# Substitutions in a minibinder against a Sel1 repeat protein

The target is a Sel1 repeat protein from Piscirickettsiaceae, possibly a single domain of the full protein. Its binding site is mostly helical and combines a lysine-rich surface with histidine, glutamine and hydrophobic side chains.

Target sequence: MLALPLQTRASSLQAGVDAFADKDYAQAFKIFKHRSLQGDAIAQFGLAKMYRQGLGMPTDFSKALKWYQKAAQQNYAVAMSHLGEMYEQGLGVQANTETARNWYRMACSNRCSDGCRHLKRLDQTIGH

Starting binder, 85 residues: QKLKTKEEKDDDIVEDAEDLFDDALKKKGINLDMLGPEEQKKKQKKFLKENPELLKELQEKLGKSGDPSLPFYKFVMDFAEEQKQ

Backbone model:
């Protein structure tokens, strides 16, 4: 397998992950945004997380929802669980427990243990 | 800010077009979130077919971009070409 050119490697998903781990959020944002527009679900998740937590920019729940949705549309189950949390808490959307439950169910069905745990919690608390 | 690279500017154009498309779906109450990829694409194409003014607006926004390799650019422009045939 041939190594990628150095320029391509510097803008790769791994470079974005490394920048994020080093708390270089300006670099992580640029890399994750470009990769997100190319359809990379991990970058979409990373970008959404940055918007939700205000890492390198002010918190923006609308943008966080957008990018979690893009990742979830590609079956990235962790993003589905985060969408469930945002709908449950009303972050950037009107709170909606039924929508939250549906997202948790989808995450659980895609082997995300956090989704299964959230679904079980909601079924015990609200919708017995 | 005022010194954005061409790549950053092209990314902004495509993101703005995606947002325009997503906002239009939201205004019509169309929710694609829990559909599989094939059904999502089918509904997106149906929506664009039913909303030719939106398709025209998307083409105009994206025509400012120099990066036709981005998937949303390709989706819109390929669909527009399909409608001519």
């Amino acid at each position: 397998m041939l190594a990628l050119p150095l320029q391509t490697r510097a803008s790769s998903l791994q470079a974005g992950v490394d920048a994020f781990a080093d708390k270089d959020y300006a670099q992580a944002f640029k890399i994750f945004k470009h990769r997100s527009l190319q359809g990379d679900a991990i970058a979409q998740f990373g970008l959404a997380k940055m918007y939700r937590q205000g890492l390198g920019m002010p918190t923006d729940f609308s943008k966080a929802l957008k990018w979690y949705q893009k990742a979830a549309q590609q079956n990235y189950a962790v993003a589905m669980s985060h969408l469930g949390e945002m709908y449950e808490q009303g972050l950037g959307v009107q709170a909606n427990t039924e929508t939250a439950r549906n997202w948790y169910r989808m995450a659980c069905s895609n082997r995300c243990s956090d989704g299964c745990r959230h679904l079980k919690r909601l079924d015990q608390t609200i919708g017995h | 800010q005022k010194l954005k690279t061409k790549e950053e500017k092209d990314d902004d154009i495509v993101e703005d077009a995606e947002d325009l498309f997503d906002d239009a779906l939201k205004k019509k109450g169309i929710n694609l979130d829990m559909l599989g990829p094939e059904e999502q694409k089918k509904k997106q194409k149906k929506f664009l077919k039913e909303n030719p003014e939106l398709l025209k607006e998307l083409q105009e926004k994206l025509g400012k971009s120099g990066d036709p390799s981005l998937p949303f650019y390709k989706f819109v422009m390929d669909f527009a070409e399909e409608q001519k045939q």

The binder's acidic first helix lies along target Lys30, Lys33, His34, Leu37, Lys63, Lys66 and Lys70. Binder loop residues Asp33 and Met34 reach target Trp103, while binder Leu70 and Pro71 meet target Gln38. All structures and binding outcomes here are predicted, not measured. Each round modifies the working design, the highest-ranked binder so far, and is compared with it.

## Round 1: E7R and D12L

E7R with D12L is predicted to be harmless. Binder Arg7 still rests against target His34 but lacks the glutamate's hydrogen bond, and Leu12 gives up a salt bridge to only graze target Lys33. Neither polar contact appears essential. The working design is unchanged.

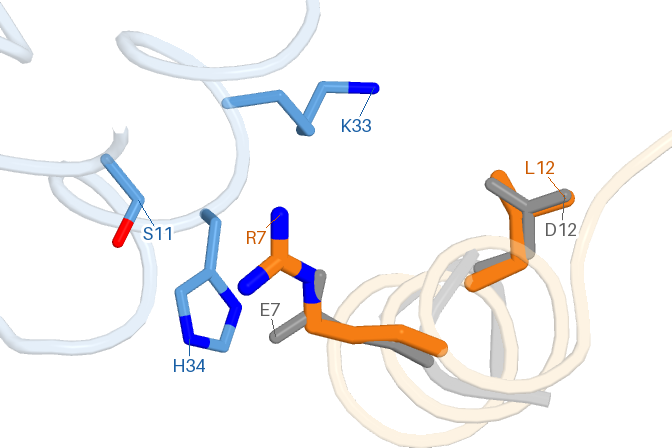
E7R and D12L near target Lys33 and His34, with old side chains gray, new ones orange and target residues blue. Only one of the repeated predictions is pictured each time, with dashes for its possible hydrogen bonds; the description keeps to bonds found in a majority of the models.

## Round 2: E8K

E8K is predicted to bind more weakly and is dropped. Binder Glu8 packs against target Lys30 and forms a salt bridge with it, whereas lysine brings a like charge close by. Repulsion is the likely cause, and neighboring binder Glu7 also loses hold of target His34.

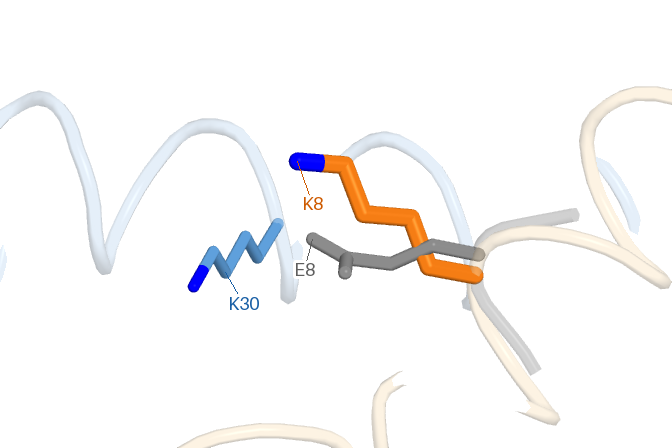
E8K beside target Lys30.

## Round 3: E8D and D11T

With E8D and D11T, the modelled interface deteriorates. Binder Asp8 keeps the salt bridge to target Lys30 but no longer packs against it. Thr11 still touches target His34 but loses the hydrogen bond to it and the contact with target Leu37. Either substitution could be responsible, and neither is kept.

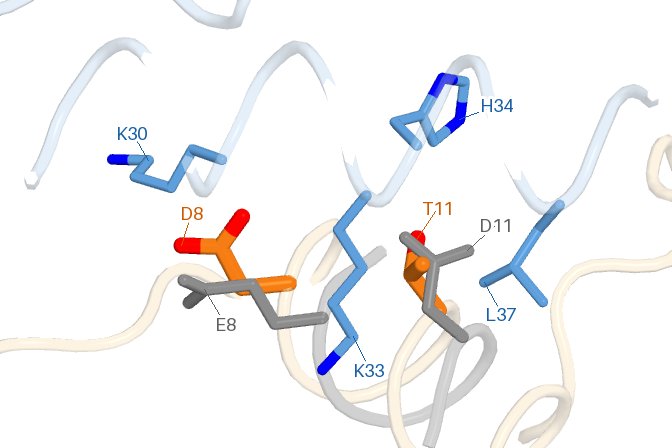
E8D and D11T with target Lys30, Lys33, His34 and Leu37.

## Round 4: E7S

E7S leaves the ranking about level and is not adopted. The short serine makes no lasting contact with the target, so binder Glu7's hydrogen bond and packing with target His34 seem dispensable.

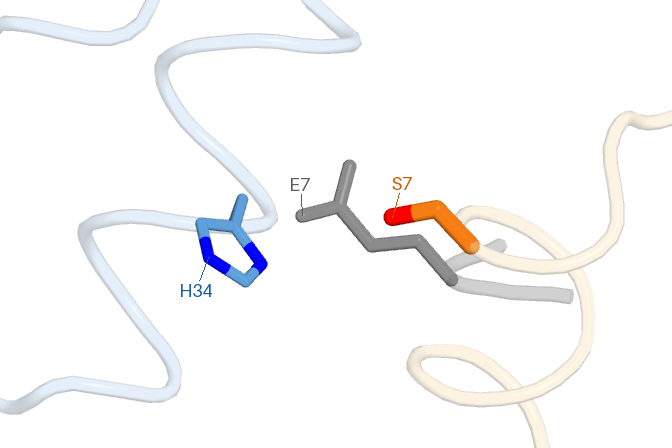
E7S near target His34.

## Round 5: E8G and E15D

E8G with E15D brings a large predicted loss, and the pair is discarded. Binder Gly8 abandons target Lys30, and glycine also tends to destabilize helices. Binder Asp15 retains the salt bridges to target Lys33, Lys63 and Lys66 but loses packing on target Trp67. This round alone cannot separate the effects.

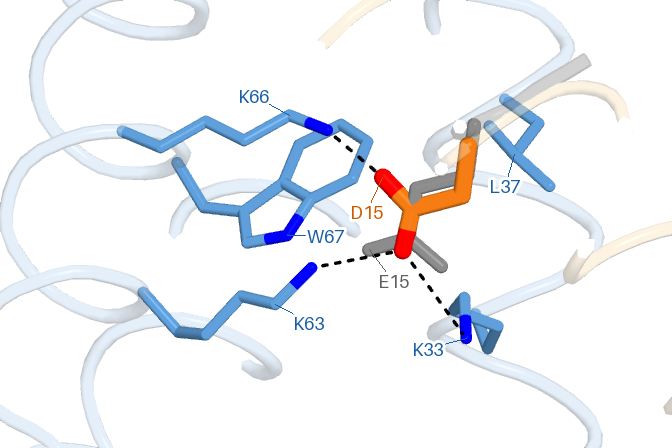
E15D among target Lys33, Leu37, Lys63, Lys66 and Trp67.

## Round 6: E8Q

E8Q is predicted to bind about as well as the working design, which stands. Glutamine preserves the packing on target Lys30 without the salt bridge. Binder position 8 therefore seems to need reach more than negative charge, provided it is not positive.

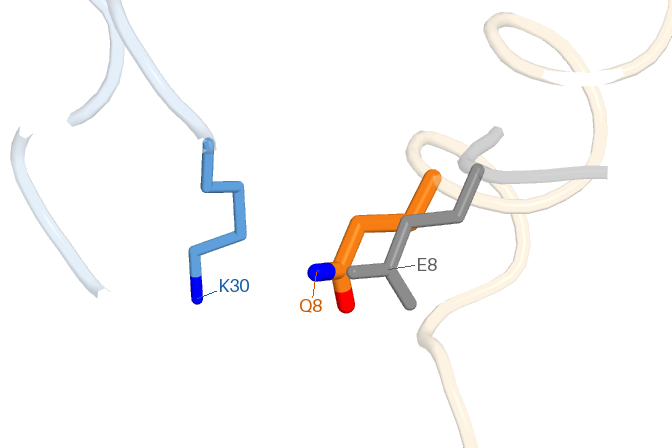
E8Q beside target Lys30.

## Round 7: D11F, E15S and D22E

The combination of D11F, E15S and D22E ranks far lower and is rejected. No reliable binding arrangement emerges, so the new contacts are unknown. Removing the acids that face target His34 and the Lys33, Lys63 and Lys66 cluster plausibly costs more than lengthening the one facing target Lys70.

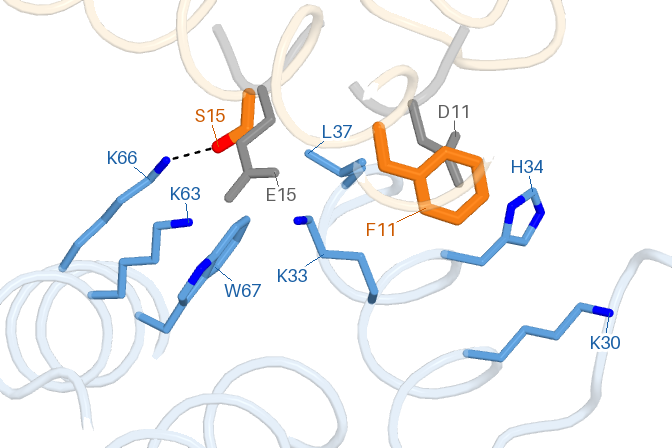
D11F and E15S with target Lys33, His34, Lys63, Lys66 and nearby residues.

## Round 8: E7M and S69T

E7M with S69T is predicted to bind more tightly and becomes the working design. Binder Met7 lies against target His34, replacing a hydrogen-bonding acid with a flexible nonpolar side chain. Binder loop position 69 has no persistent target contact before or after. The contacts do not clearly explain the gain or assign it to either substitution.

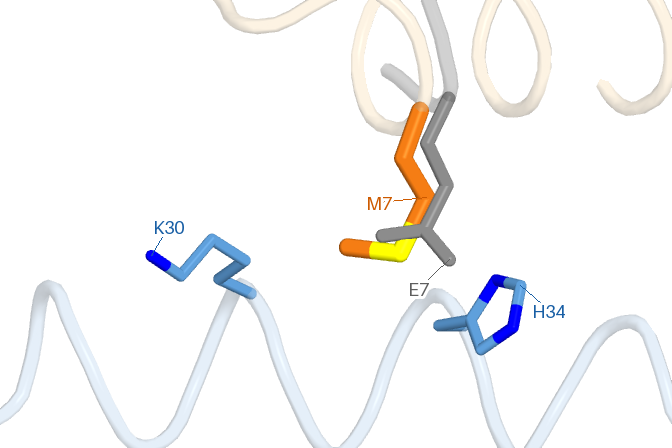
E7M near target Lys30 and His34.

## Round 9: E15D

E15D alone is predicted to be harmless but is not carried forward. Binder Asp15 keeps its salt bridges to target Lys33, Lys63 and Lys66 and trades packing on target Trp67 for Leu37. Charge appears to matter more than length here. This points to E8G as the likelier liability in round 5, although the background differs slightly.

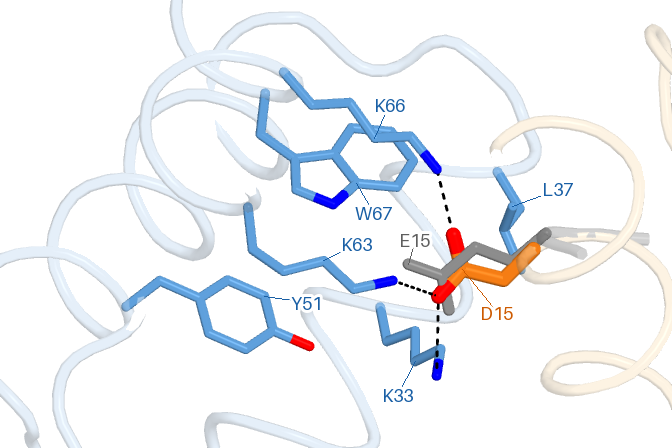
E15D among target Lys33, Leu37, Lys63, Lys66 and Trp67.

## Round 10: E15K

E15K produces a large predicted loss and is discarded. The binder can no longer be placed on the target with confidence. A positive charge where binder Glu15 paired with target Lys33, Lys63 and Lys66 probably turns attraction into repulsion.

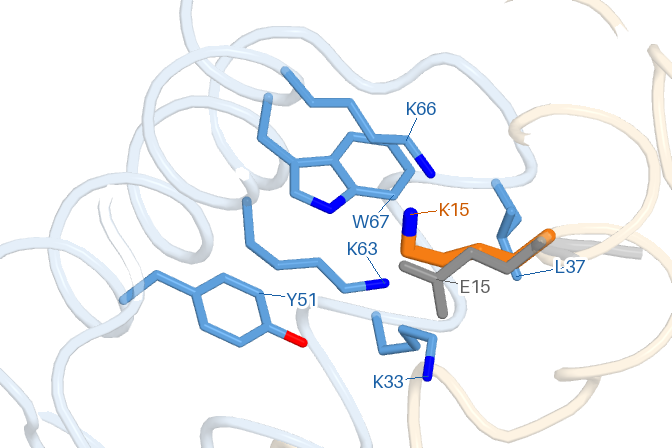
E15K laid onto the earlier design's pose, near target Lys33, Lys63 and Lys66.

## Round 11: D33F

The modelled interface improves with D33F, which joins the working design. In this model, binder loop residue Asp33 hydrogen-bonds to target Gln73 and touches target Trp103. Phenylalanine instead packs across target Ala72, Gln73, Trp103 and Met106. Covering this partly hydrophobic patch apparently outweighs losing the hydrogen bond and binder Met34's contact with target Trp103.

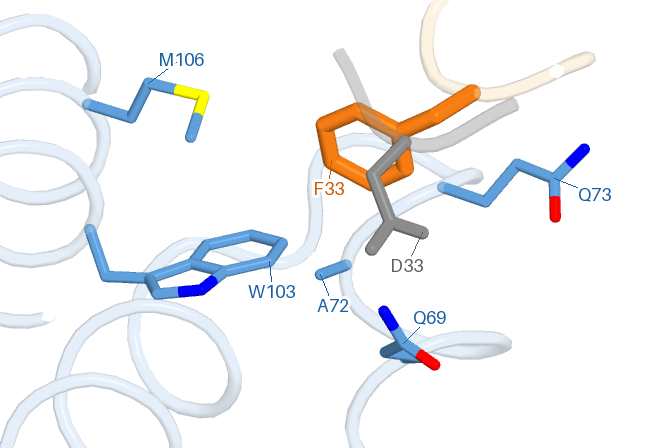
D33F with target Gln69, Ala72, Gln73, Trp103 and Met106.

## Round 12: D11E, E15K and D67P

Together, D11E, E15K and D67P rank far lower, and none is retained. The predicted complex is too uncertain to show new contacts. E15K had a similar effect alone and could account for this result, so little is learned about binder positions 11 and 67, both previously near target His34.

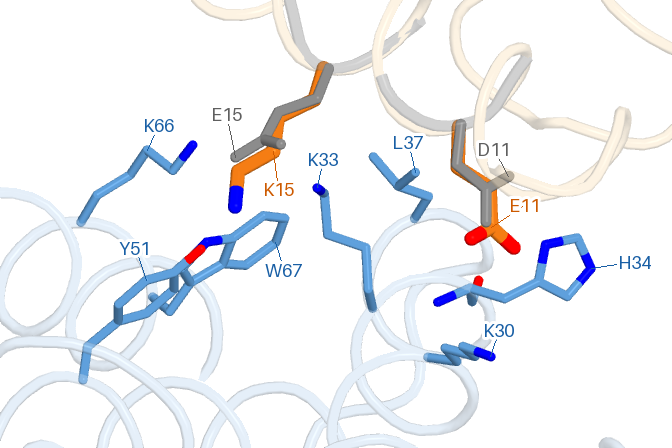
D11E and E15K laid onto the earlier design's pose, near target Lys33, His34 and Lys66.

## Round 13: E18K and F33Y

E18K with F33Y is predicted to be harmful, so the working design stands. Binder Lys18 replaces a salt bridge to target Lys70 with a like-charge approach. Binder Tyr33 keeps most of the ring's packing but loses target Ala72. Repulsion is a plausible cause, though the added hydroxyl may contribute.

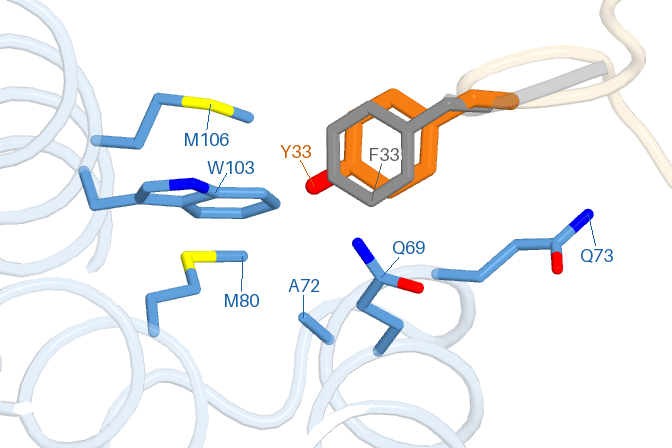
F33Y with target Ala72, Gln73, Trp103 and Met106.

## Round 14: L3E, E8S and D11E

A predicted loss follows L3E, E8S and D11E, and the set is dropped. Binder Glu3 only brushes target Ala26, and Glu11 preserves the aspartate's contacts with target His34 and Leu37. Binder Ser8 loses target Lys30, while Met7 leaves target His34. This fits a need for length at position 8 without isolating it.

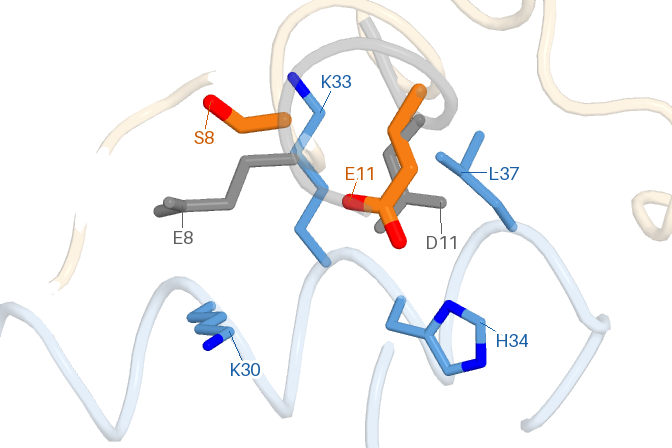
E8S and D11E with target Lys30, Lys33, His34 and Leu37.

## Round 15: F33E

F33E is predicted to bind more weakly and is not kept. Binder Glu33 touches target Gln69 and hydrogen-bonds to target Tyr87 but leaves the patch around target Trp103. As in round 11, the ring seems to suit this position better than an acid, even though binder Met34 regains contact with target Trp103.

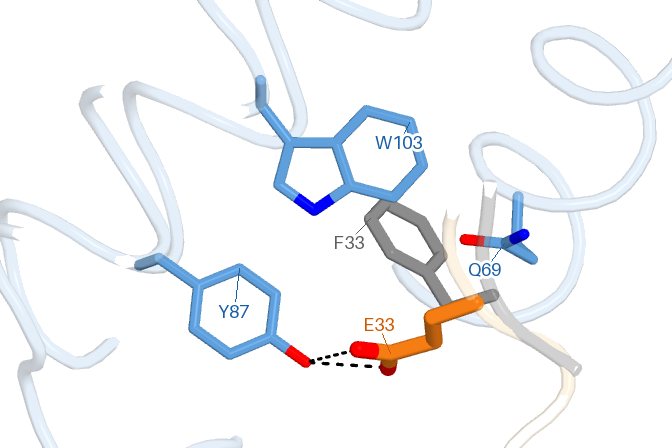
F33E with target Gln69, Tyr87 and Trp103, the old binder laid onto the new pose.

## Round 16: D11Y and P71V

D11Y with P71V ranks lower and is set aside. Binder Tyr11 maintains the contacts with target His34 and Leu37, and Val71 adds a backbone hydrogen bond to target Leu37. However, binder Met7 and Glu8 lose their packing on target His34 and Lys30, respectively. The bulky tyrosine may displace that end of the helix, but it is not tested alone.

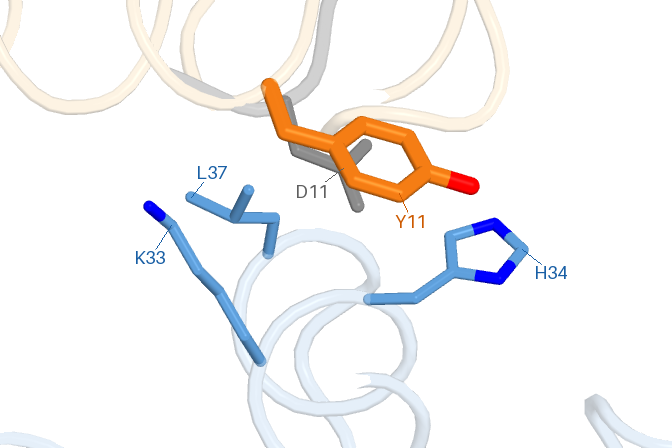
D11Y near target Lys33, His34 and Leu37.

## Round 17: D19P and F33L

With D19P and F33L, the modelled interface deteriorates sharply, and both are rejected. No dependable complex is predicted. Proline removes the acid that binder position 19 offers to target Lys66 and probably disrupts the first helix. Its effect cannot be separated from that of leucine replacing the ring beside target Trp103.

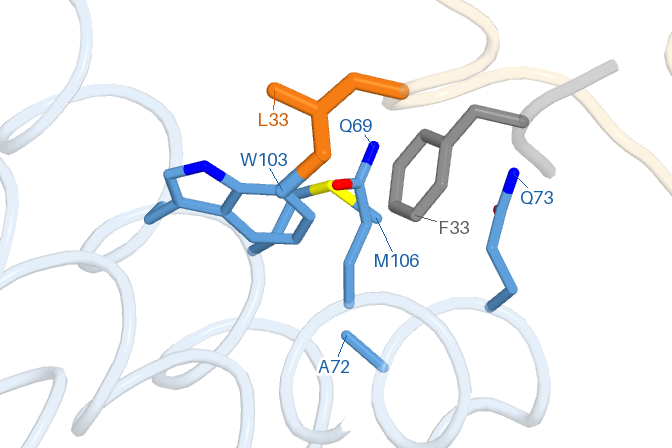
F33L near target Gln73, Trp103 and Met106.

## Round 18: D22E, K49R and P71I

D22E, K49R and P71I yield a predicted gain and are all carried forward. Binder Glu22 keeps the salt bridge to target Lys70, and position 49 remains without a stable target contact. Binder Ile71 still packs on target Gln38 and, unlike proline, has a backbone NH available; it forms a backbone hydrogen bond with target Leu37. That bond may help, but Val71 also made it in a lower-ranked design, and no substitution here is isolated.

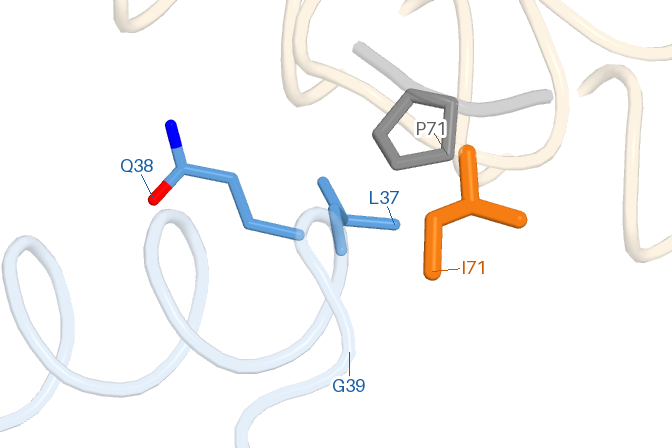
P71I with target Leu37, Gln38 and Gly39.

## The final design

The round 18 design is the best overall, combining E7M, D22E, D33F, K49R, S69T and P71I. It ranks far higher than the start, and its interface is predicted with confidence.

Final sequence: QKLKTKMEKDDDIVEDAEDLFEDALKKKGINLFMLGPEEQKKKQKKFLRENPELLKELQEKLGKSGDPTLIFYKFVMDFAEEQKQ

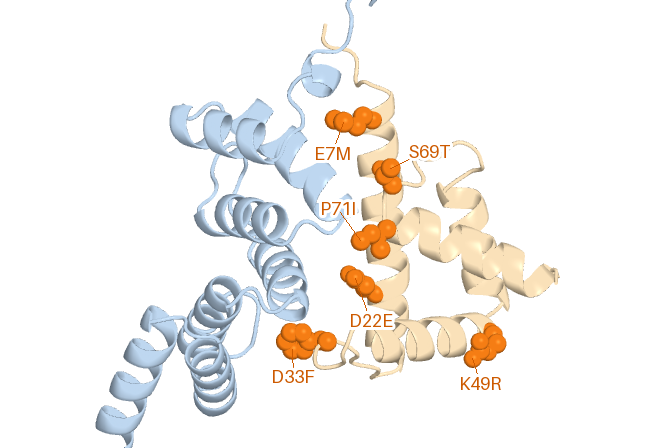
The final complex, with the target pale blue, the binder pale orange and side chains that differ from the start as orange spheres.

## What this target wants from a binder

The predictions favor an acidic helix along the target's lysines. Binder position 15 is especially sensitive, accepting glutamate or aspartate beside target Lys33 and Lys63. Acids at binder positions 18, 19 and 22 extend the pairing to target Lys66 and Lys70. Binder position 8 does best with glutamate or glutamine reaching target Lys30, and Asp11 is the best-supported choice against target His34 and Leu37. Binder positions 7 and 12 are more tolerant.

Beyond the helix, the predictions favor phenylalanine at binder position 33, against target Trp103. Binder Met7 on target His34, and Thr69 and Ile71 on target Gln38, belong to favored combinations, though their individual value is uncertain.

The predictions disfavor lysine at binder positions 8 and 15 and acids at 33. On weaker evidence from combined substitutions, they also argue against short side chains at 8, aromatic bulk at 11, lysine at 18 and proline within the first helix.